# A nanobody against YjbR, swap by swap

Picture a tyrosine on a short loop between two strands, with an arginine just before it and a histidine two places after. It belongs to our target, the YjbR protein from Actinomycetes, and the sequence here may cover just one domain.

Here is the target: MPSFADVAALALELPGTEEGVRYGHRTWQVGGKVYAWERPFSKADIKRFGSTAPPSGPVLAVSVADLGEKEAVLAAGDDAFFTIPHFDGYAAVLVELDRVGTDALREALEEAWACVAPAEAVAAHLRTHRASGGGGASA

And here is our starting nanobody: QVQLQESGGGLVQAGGSLRLSCAASGNTAGIADMGWYRQAPGKEREFVAGIIVGYPGYADSVKGRFTISRDNAKNTVYLQMNSLKPEDTAVYYCAAAPFGSVTNYWGQGTQVTVSS

Modelled complex:
């Protein structure tokens, strides 16, 4: 099961990625834009789960391109990907690290990075990695 | 364009309490993060407390004494400061950032002075 150490390793493979800390939580960013960060649940989040148990393991937030892509990711049927009311209207989804596969995590981080990275860096990255991306993991 | 207006600073005795407010105006719909930093004379500005997409975080030096909260309807963030110490004396700056940005908008600051 992926850990935040595994997240860091995967994110730092992406061109121009820097690890930071914002409000006490690890972030991964490129060009002054955060595309992934630690996102534990606040007391308000936990309360909003009501009688349903919230995810108990580590939770990562990742950017998506827009709200339409957010809906597509959430509808794709991978239970590791979810959202919470605090994220309503924001182009990001949450990832339960204890449930996500490594290939799905890598793909999510690459797609999040591509949302904010310079266009030329994205184009260069896709040229070198498009042939290796033929897997069974959904996007 | 976001403008931040702090209020609530002042002089207080050690052990006392103070409540800071910061109202955001302008194009606030994209603001996901709001928080507080402080700067004492001769020192660098340091993080105090902040809310990133609904999750509060605190510097170790203020945990258990300070509480951050946000009223989204008023676009206002609050810092309740209890059990104040002379080392809390500083100019307190409100900060806000658009979703995904590490670059903050800043208020002009409000002075907090804690006398012994």
């Amino acid at each position: 099961m992926p850990s935040f150490a595994d997240v860091a390793a995967l994110a730092l493979e992406l061109p121009g990625t820097e690890e930071g800390v914002r409000y006490g939580h690890r972030t991964w960013q490129v060009g002054g834009k955060v595309y992934a960060w630690e996102r534990p649940f606040s007391k308000a989040d936990i309360k909003r789960f009501g009688s349903t148990a919230p995810p108990s393991g580590p939770v990562l937030a990742v950017s998506v391109a827009d709200l339409g892509e957010k809906e597509a990711v959430l509808a794709a049927g991978d239970d590791a990907f979810f959202t919470i009311p605090h994220f309503d209207g924001y182009a990001a989804v949450l990832v339960e690290l204890d449930r996500v596969g490594t290939d799905a995590l890598r793909e999510a981080l690459e797609e999040a990075w591509a949302c904010v990275a310079p266009a030329e860096a994205v184009a260069a990255h896709l040229r070198t990695h498009r042939a290796s991306g033929g897997g069974g993991a959904s996007a | 364009q976001v403008q931040l207006q702090e209020s609530g600073g002042g002089l207080v005795q050690a052990g006392g309490s103070l409540r800071l407010s910061c109202a955001a105006s302008g194009n606030t719909a994209g603001i996901a993060d709001m928080g507080w930093y402080r700067q004492a004379p001769g020192k660098e500005r340091e993080f105090v407390a902040g809310i990133i997409v609904g999750y509060p975080g605190y510097a170790d030096s203020v945990k258990g004494r300070f509480t951050i909260s946000r009223d989204n309807a008023k676009n206002t963030v609050y810092l309740q400061m209890n059990s104040l110490k002379p080392e809390d004396t500083a100019v307190y700056y409100c900060a806000a950032a658009p979703f995904g940005s590490v670059t903050n908008y800043w208020g002009q600051g409000t002075q907090v002075t804690v006398s012994s």

Both chains are numbered sequentially, without an antibody scheme. Nothing is measured in the lab: the structures are computed, and every outcome reflects how a model rates the predicted interface.

That tyrosine is the target's Tyr23, flanked by Arg22 and His25. The site also includes strand residues Val34 and Trp37, a loop from Arg39 to Ser42, and an aromatic patch at Phe87 and Tyr90. Each round changes the current lead, our best design so far, and is judged against it. Swaps are always in the nanobody.

## 1. Gly50Tyr

We begin in CDR2, where Gly50 only grazes the target's Tyr23. With tyrosine there, the design ranks worse. The model cannot place the complex confidently, so we can only suspect that the ring has too little room. We keep the starting design.

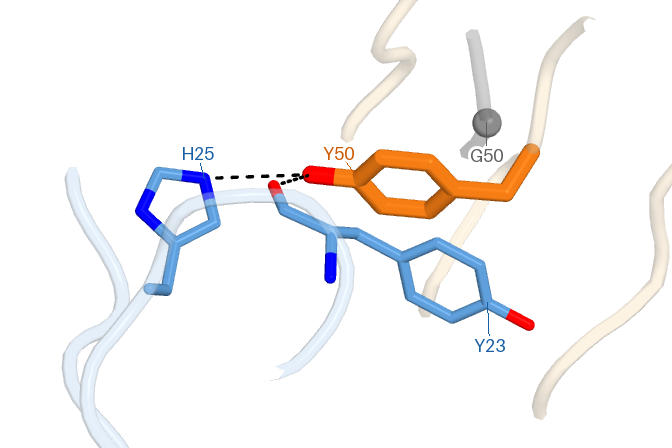
Gly50Tyr beside the target's Tyr23 and His25, with the old side chain gray, the new one orange and target residues blue. Here and below, any dashes link polar atoms that lie close in one sampled model; the text counts only contacts that most of the models share.

## 2. Tyr55Ser and Asn104Asp

Tyr55, in CDR2, lies across the target's His25 and the stretch from Arg39 to Ser42. Asn104, in CDR3, hydrogen-bonds to the target's Arg22. Swap both, and predicted binding is greatly improved.

Ser55 hydrogen-bonds to the target's His25 and Pro40 backbone. Asp104 forms a salt bridge with Arg22 and a hydrogen bond to Tyr23, while the nanobody's Asp33 gives up its own bridge to Arg22. A compact hydroxyl and a well-placed charge plausibly seat the nanobody better, though this round cannot divide the credit. Both enter the current lead.

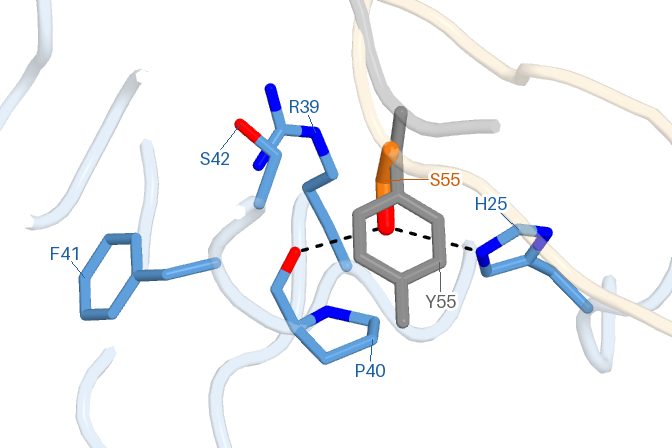
Tyr55Ser with the target's His25, Arg39, Pro40, Phe41 and Ser42.

## 3. Gly57Glu and Ala96Leu

Gly57, in CDR2, skims the target from Tyr23 to His25, and Ala96, in CDR3, hydrogen-bonds through its backbone to Tyr23. The pair is predicted to be very damaging. No dependable pose emerges. Either larger side chain might crowd the Tyr23 loop, and neither is kept.

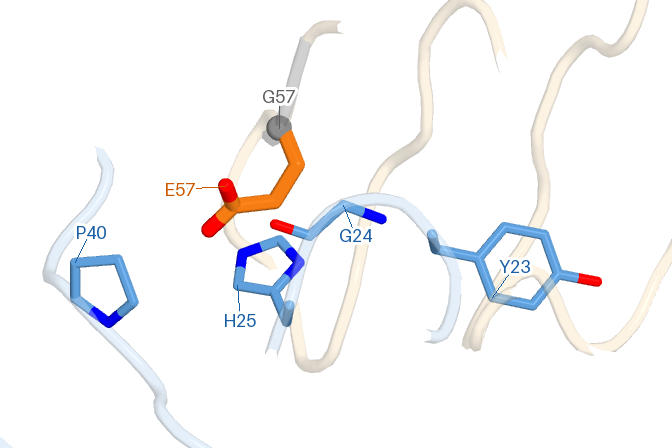
Gly57Glu, laid onto the earlier design's pose, near the target's Tyr23, Gly24, His25 and Pro40.

## 4. Ile51Leu and Ser55Thr

Both sit in CDR2. Ile51 hardly reaches the target's Tyr23, while Ser55 bonds to His25 and Pro40. This variant ranks far worse.

Leu51 stays peripheral. Thr55 hydrogen-bonds to the target's Arg39 but loses serine's bonds, and the nanobody's Asp33 returns to Arg22. Threonine's extra methyl may disturb a close fit, although the leucine could contribute. The current lead stands.

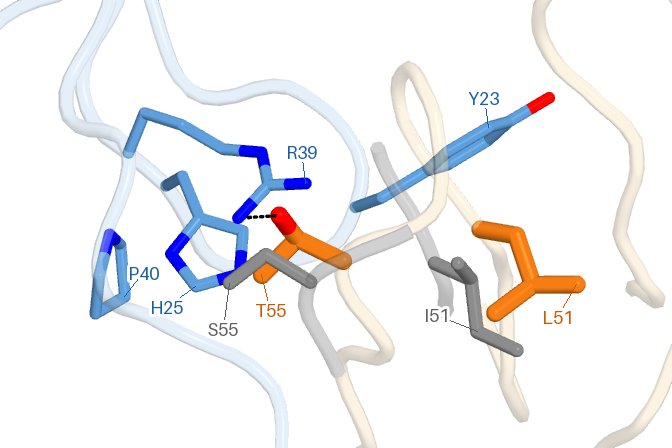
Ser55Thr and Ile51Leu with the target's Tyr23, His25, Arg39 and Pro40.

## 5. Asp33Arg

Now to CDR1, where Asp33 rests against the target's Tyr23. With arginine, the nanobody is predicted to bind much more weakly, and its placement becomes uncertain. A long, positive side chain near the target's Arg22 could bring both repulsion and crowding. Aspartate stays.

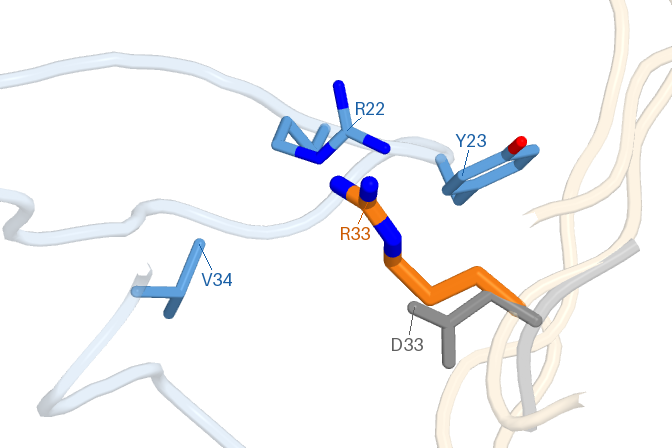
Asp33Arg, laid onto the earlier design's pose, with the target's Arg22, Tyr23 and Val34.

## 6. Gly54Ser and Pro56Leu

In CDR2, Gly54 brushes the target's Arg39, Ser42 and His86, and Pro56 leans on Ser42. Together the swaps give a much poorer predicted binder, with no reliable pose. Glycine permits unusual backbone angles and proline restricts them, so replacing both may reshape the loop. We keep neither.

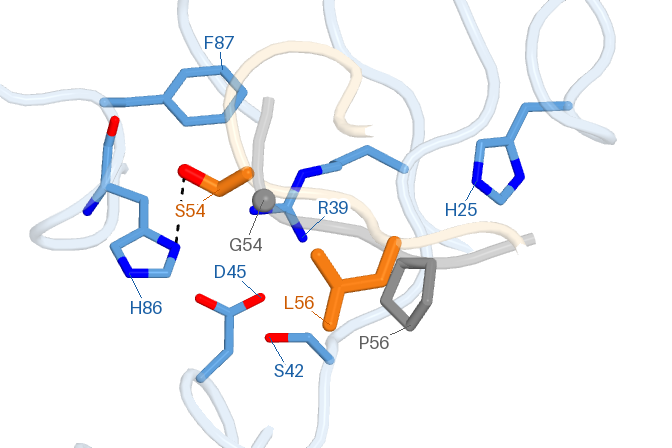
Gly54Ser and Pro56Leu with the target's Arg39, Ser42, His86 and their neighbors.

## 7. Ile31Arg and Gly57Ser

Ile31, in CDR1, makes glancing contact with the target's Tyr90, and Gly57 lies lightly against Tyr23, Gly24 and His25. Predicted binding is sharply reduced, and the model settles on no trustworthy arrangement. Both replacements of Gly57 have now fared badly, which hints at limited space, but each had a companion swap. The current lead is unchanged.

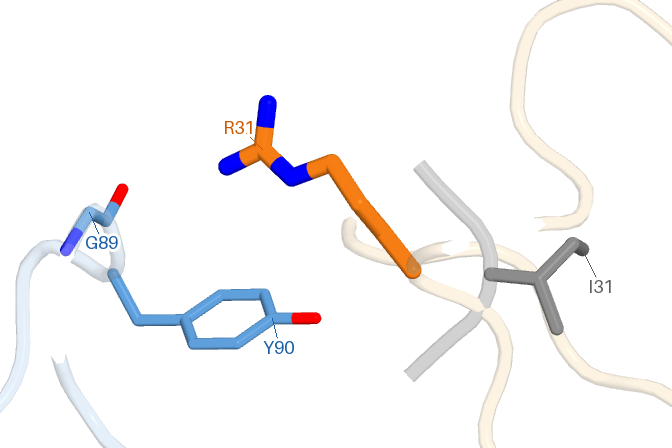
Ile31Arg, laid onto the earlier design's pose, beside the target's Gly89 and Tyr90.

## 8. Val102Thr

Val102, in CDR3, nestles among the target's Arg22, Gln29, Gly32 and Lys33, its backbone bonding to Arg22 and Gly32. Threonine is predicted to be advantageous.

It keeps those contacts and adds a side-chain hydrogen bond to the Gly32 backbone. Threonine has nearly valine's shape, with a hydroxyl replacing a methyl, so it probably satisfies a polar partner without upsetting the fit. We carry it forward.

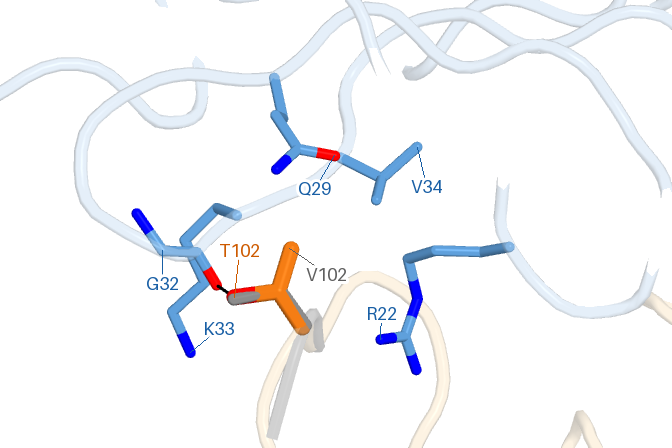
Val102Thr among the target's Arg22, Gln29, Gly32, Lys33 and Val34.

## 9. Met34Phe and Ala97Val

Met34, in CDR1, is at the fringe of the target's Tyr23, and Ala97, in CDR3, just reaches Arg22 and Tyr23. The design ranks far worse and lacks a credible pose. Position 34 usually faces a nanobody's core, so added bulk might distort the loops from within, but the contacts offer no explanation. Both swaps are dropped.

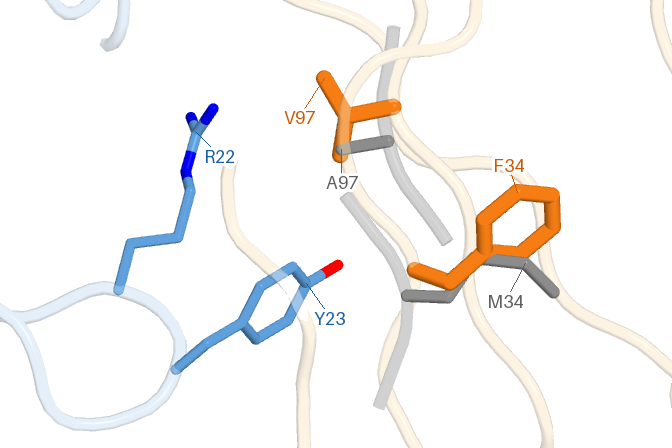
Ala97Val and Met34Phe near the target's Arg22 and Tyr23.

## 10. Gly54Ser

Here Gly54, lightly touching the target's Arg39, Ser42 and His86, changes alone. The nanobody is predicted to bind far more weakly, again without a confident placement. So this swap could suffice to explain round 6, leaving Pro56Leu unresolved. The turn probably needs glycine's flexibility or small size, and we retain it.

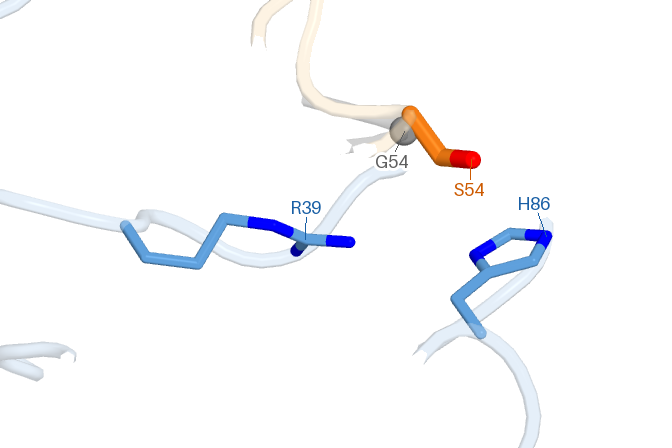
Gly54Ser with the target's Arg39 and His86.

## 11. Ala32Trp

Ala32, in CDR1, sits against the target's Tyr90. Tryptophan makes a poorer predicted binder.

It still meets Tyr90, but the nanobody's Phe99 loses the target's Ala91 and Ala92, and Thr102 loses Lys33. The large ring seems to nudge CDR3 away while gaining no new partner. Alanine remains.

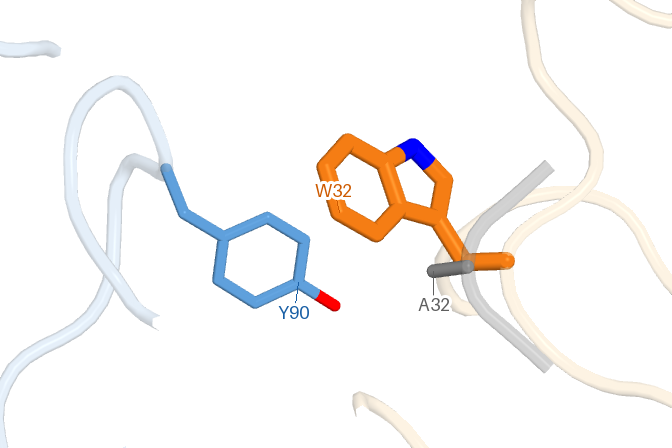
Ala32Trp beside the target's Tyr90.

## 12. Ser55Asn

We return to Ser55 and its bonds to the target's His25 and Pro40. Asparagine is predicted to be strongly damaging.

It keeps a side-chain bond to His25, but the bond from its own backbone and the one to Pro40 disappear. The nanobody's Pro56 leaves the target's Ser42, and Asp33 again pairs with Arg22. Polarity alone apparently falls short: the longer amide may hold the loop out of position. Serine stays.

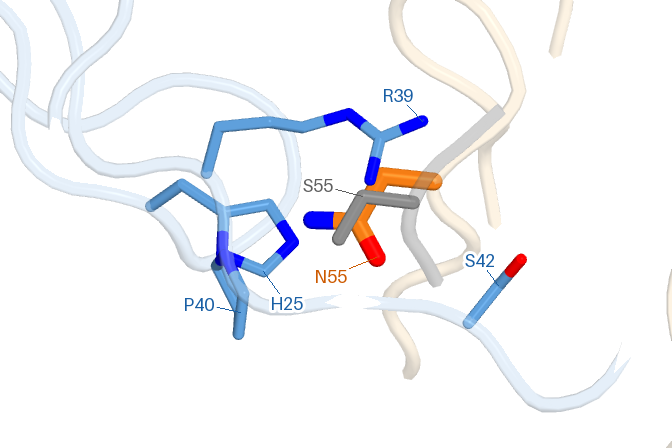
Ser55Asn with the target's His25, Arg39, Pro40 and Ser42.

## 13. Ile51Leu and Ile52Met

In CDR2, Ile51 is marginal to the target's Tyr23, while Ile52 presses on His25 and Trp37. With both swapped, predicted binding is improved.

Leu51 remains marginal. Met52 keeps its predecessor's partners and also reaches the target's Arg22 and Thr27, suggesting that a flexible, unbranched chain fills this surface better. Neither swap is tested alone, so that remains an inference. Both join the current lead.

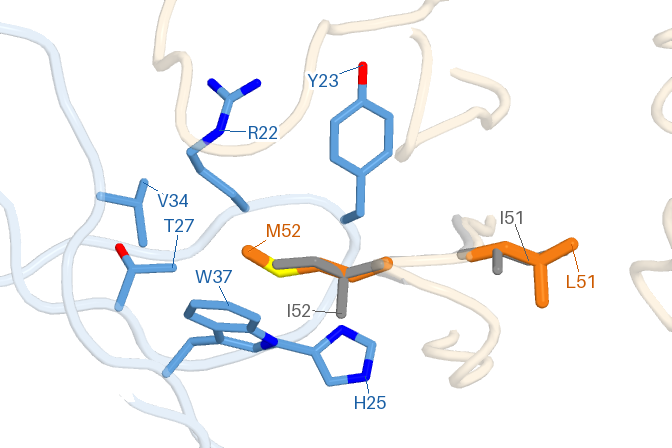
Ile52Met and Ile51Leu with the target's Arg22, His25, Thr27, Trp37 and nearby residues.

## 14. Met52Leu and Gly100Ser

Met52 spans the target's Arg22, His25, Thr27 and Trp37, and Gly100, in CDR3, bonds backbone to backbone with Val34. This combination ranks worse.

Leu52 touches Tyr23 but no longer reaches Arg22 or Thr27. Ser100 adds a hydrogen bond to Val34, while the nanobody's Phe99 loses the target's Ala92. Leucine's shorter reach may be the cost, or serine may shift CDR3. We keep the current lead.

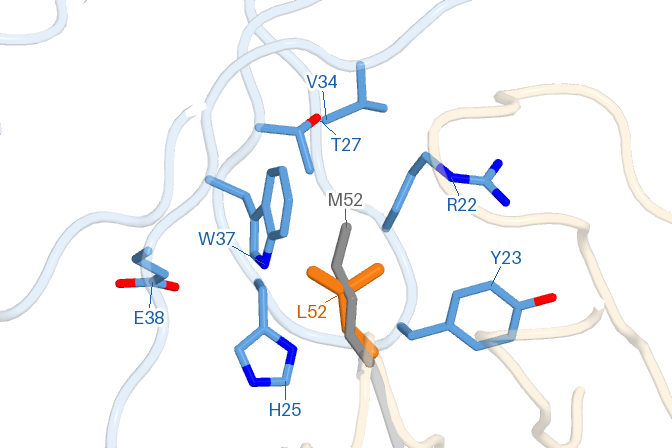
Met52Leu with the target's Arg22, Tyr23, His25, Thr27, Trp37 and nearby residues.

## 15. Ser55Tyr

Ser55, bonded to the target's His25 and Pro40, now reverts to its original tyrosine. Predicted binding is greatly reduced.

The ring covers more of the target but loses serine's side-chain bonds. The nanobody's Ala95 and Ala96 lose contact with Tyr23, and Asp33 bridges to Arg22 once more. Like threonine and asparagine, tyrosine seems too large for the close seating serine allows. This supports a real share for serine in round 2, and it stays.

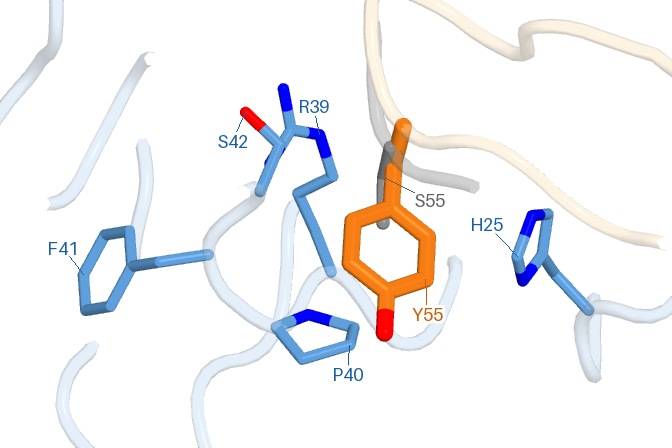
Ser55Tyr with the target's His25, Arg39, Pro40, Phe41 and Ser42.

## 16. Asp33Glu and Ala96Leu

Asp33, in CDR1, and Ala96, in CDR3, both meet the target's Tyr23, the alanine through a backbone hydrogen bond. Lengthening them yields a much poorer predicted binder.

Glu33 still touches Tyr23, but Leu96 makes no lasting contact. The nanobody's Gly100 loses its bond to Val34, Ala95 leaves Tyr23, and Met52 leaves Thr27. CDR3 appears displaced. Ala96Leu, also present in round 3, is a reasonable suspect, though never isolated. Neither swap is kept.

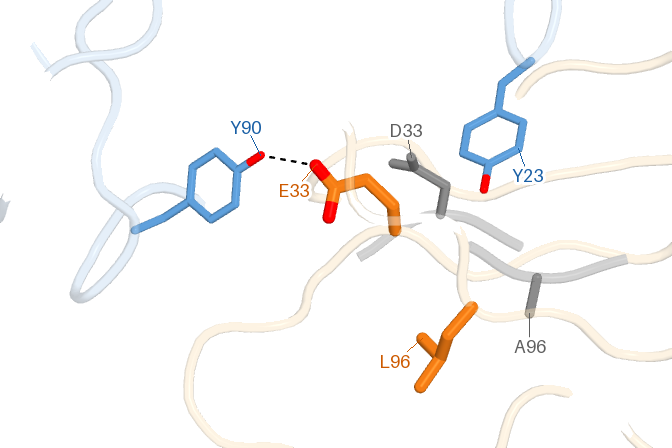
Asp33Glu and Ala96Leu with the target's Tyr23 and Tyr90.

## What this target wants

The best design comes from round 13 and carries Ile51Leu, Ile52Met, Tyr55Ser, Val102Thr and Asn104Asp. It ranks far better than the start, with a confidently predicted interface.

Its sequence is: QVQLQESGGGLVQAGGSLRLSCAASGNTAGIADMGWYRQAPGKEREFVAGLMVGSPGYADSVKGRFTISRDNAKNTVYLQMNSLKPEDTAVYYCAAAPFGSTTDYWGQGTQVTVSS

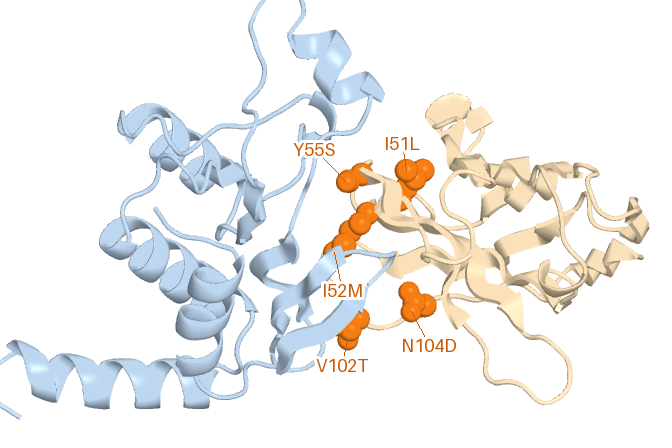
The final complex, with the target pale blue, the nanobody pale orange and side chains that differ from the start as orange spheres.

In CDR2, the predictions favor a small hydroxyl at 55, serine, bonding to the target's His25 and Pro40. They also favor the design with flexible methionine at 52, reaching from the target's Arg22 to Trp37. In CDR3, they favor threonine at 102 for the target's Gly32 backbone, and designs with aspartate at 104 facing Arg22 and Tyr23. Leu51 travels with Met52, its own effect unknown.

The nanobody's Phe47 against the target's Tyr23, Val53 against Phe87 and Tyr90, and Phe99 against Trp37 and Tyr90 provide hydrophobic contact throughout, though none is varied.

What the predictions disfavor is mostly added bulk. They prefer glycine at nanobody positions 50 and 54, alanine at 32, and aspartate over arginine at 33. Paired swaps also suggest caution about enlarging Gly57, Ala96 or Ala97. Finally, an extra contact is no guarantee: the salt bridge from the nanobody's Asp33 to the target's Arg22 reappears only in designs that rank far worse. The modelled site favors a close fit, with short polar side chains placed where their partners are within reach.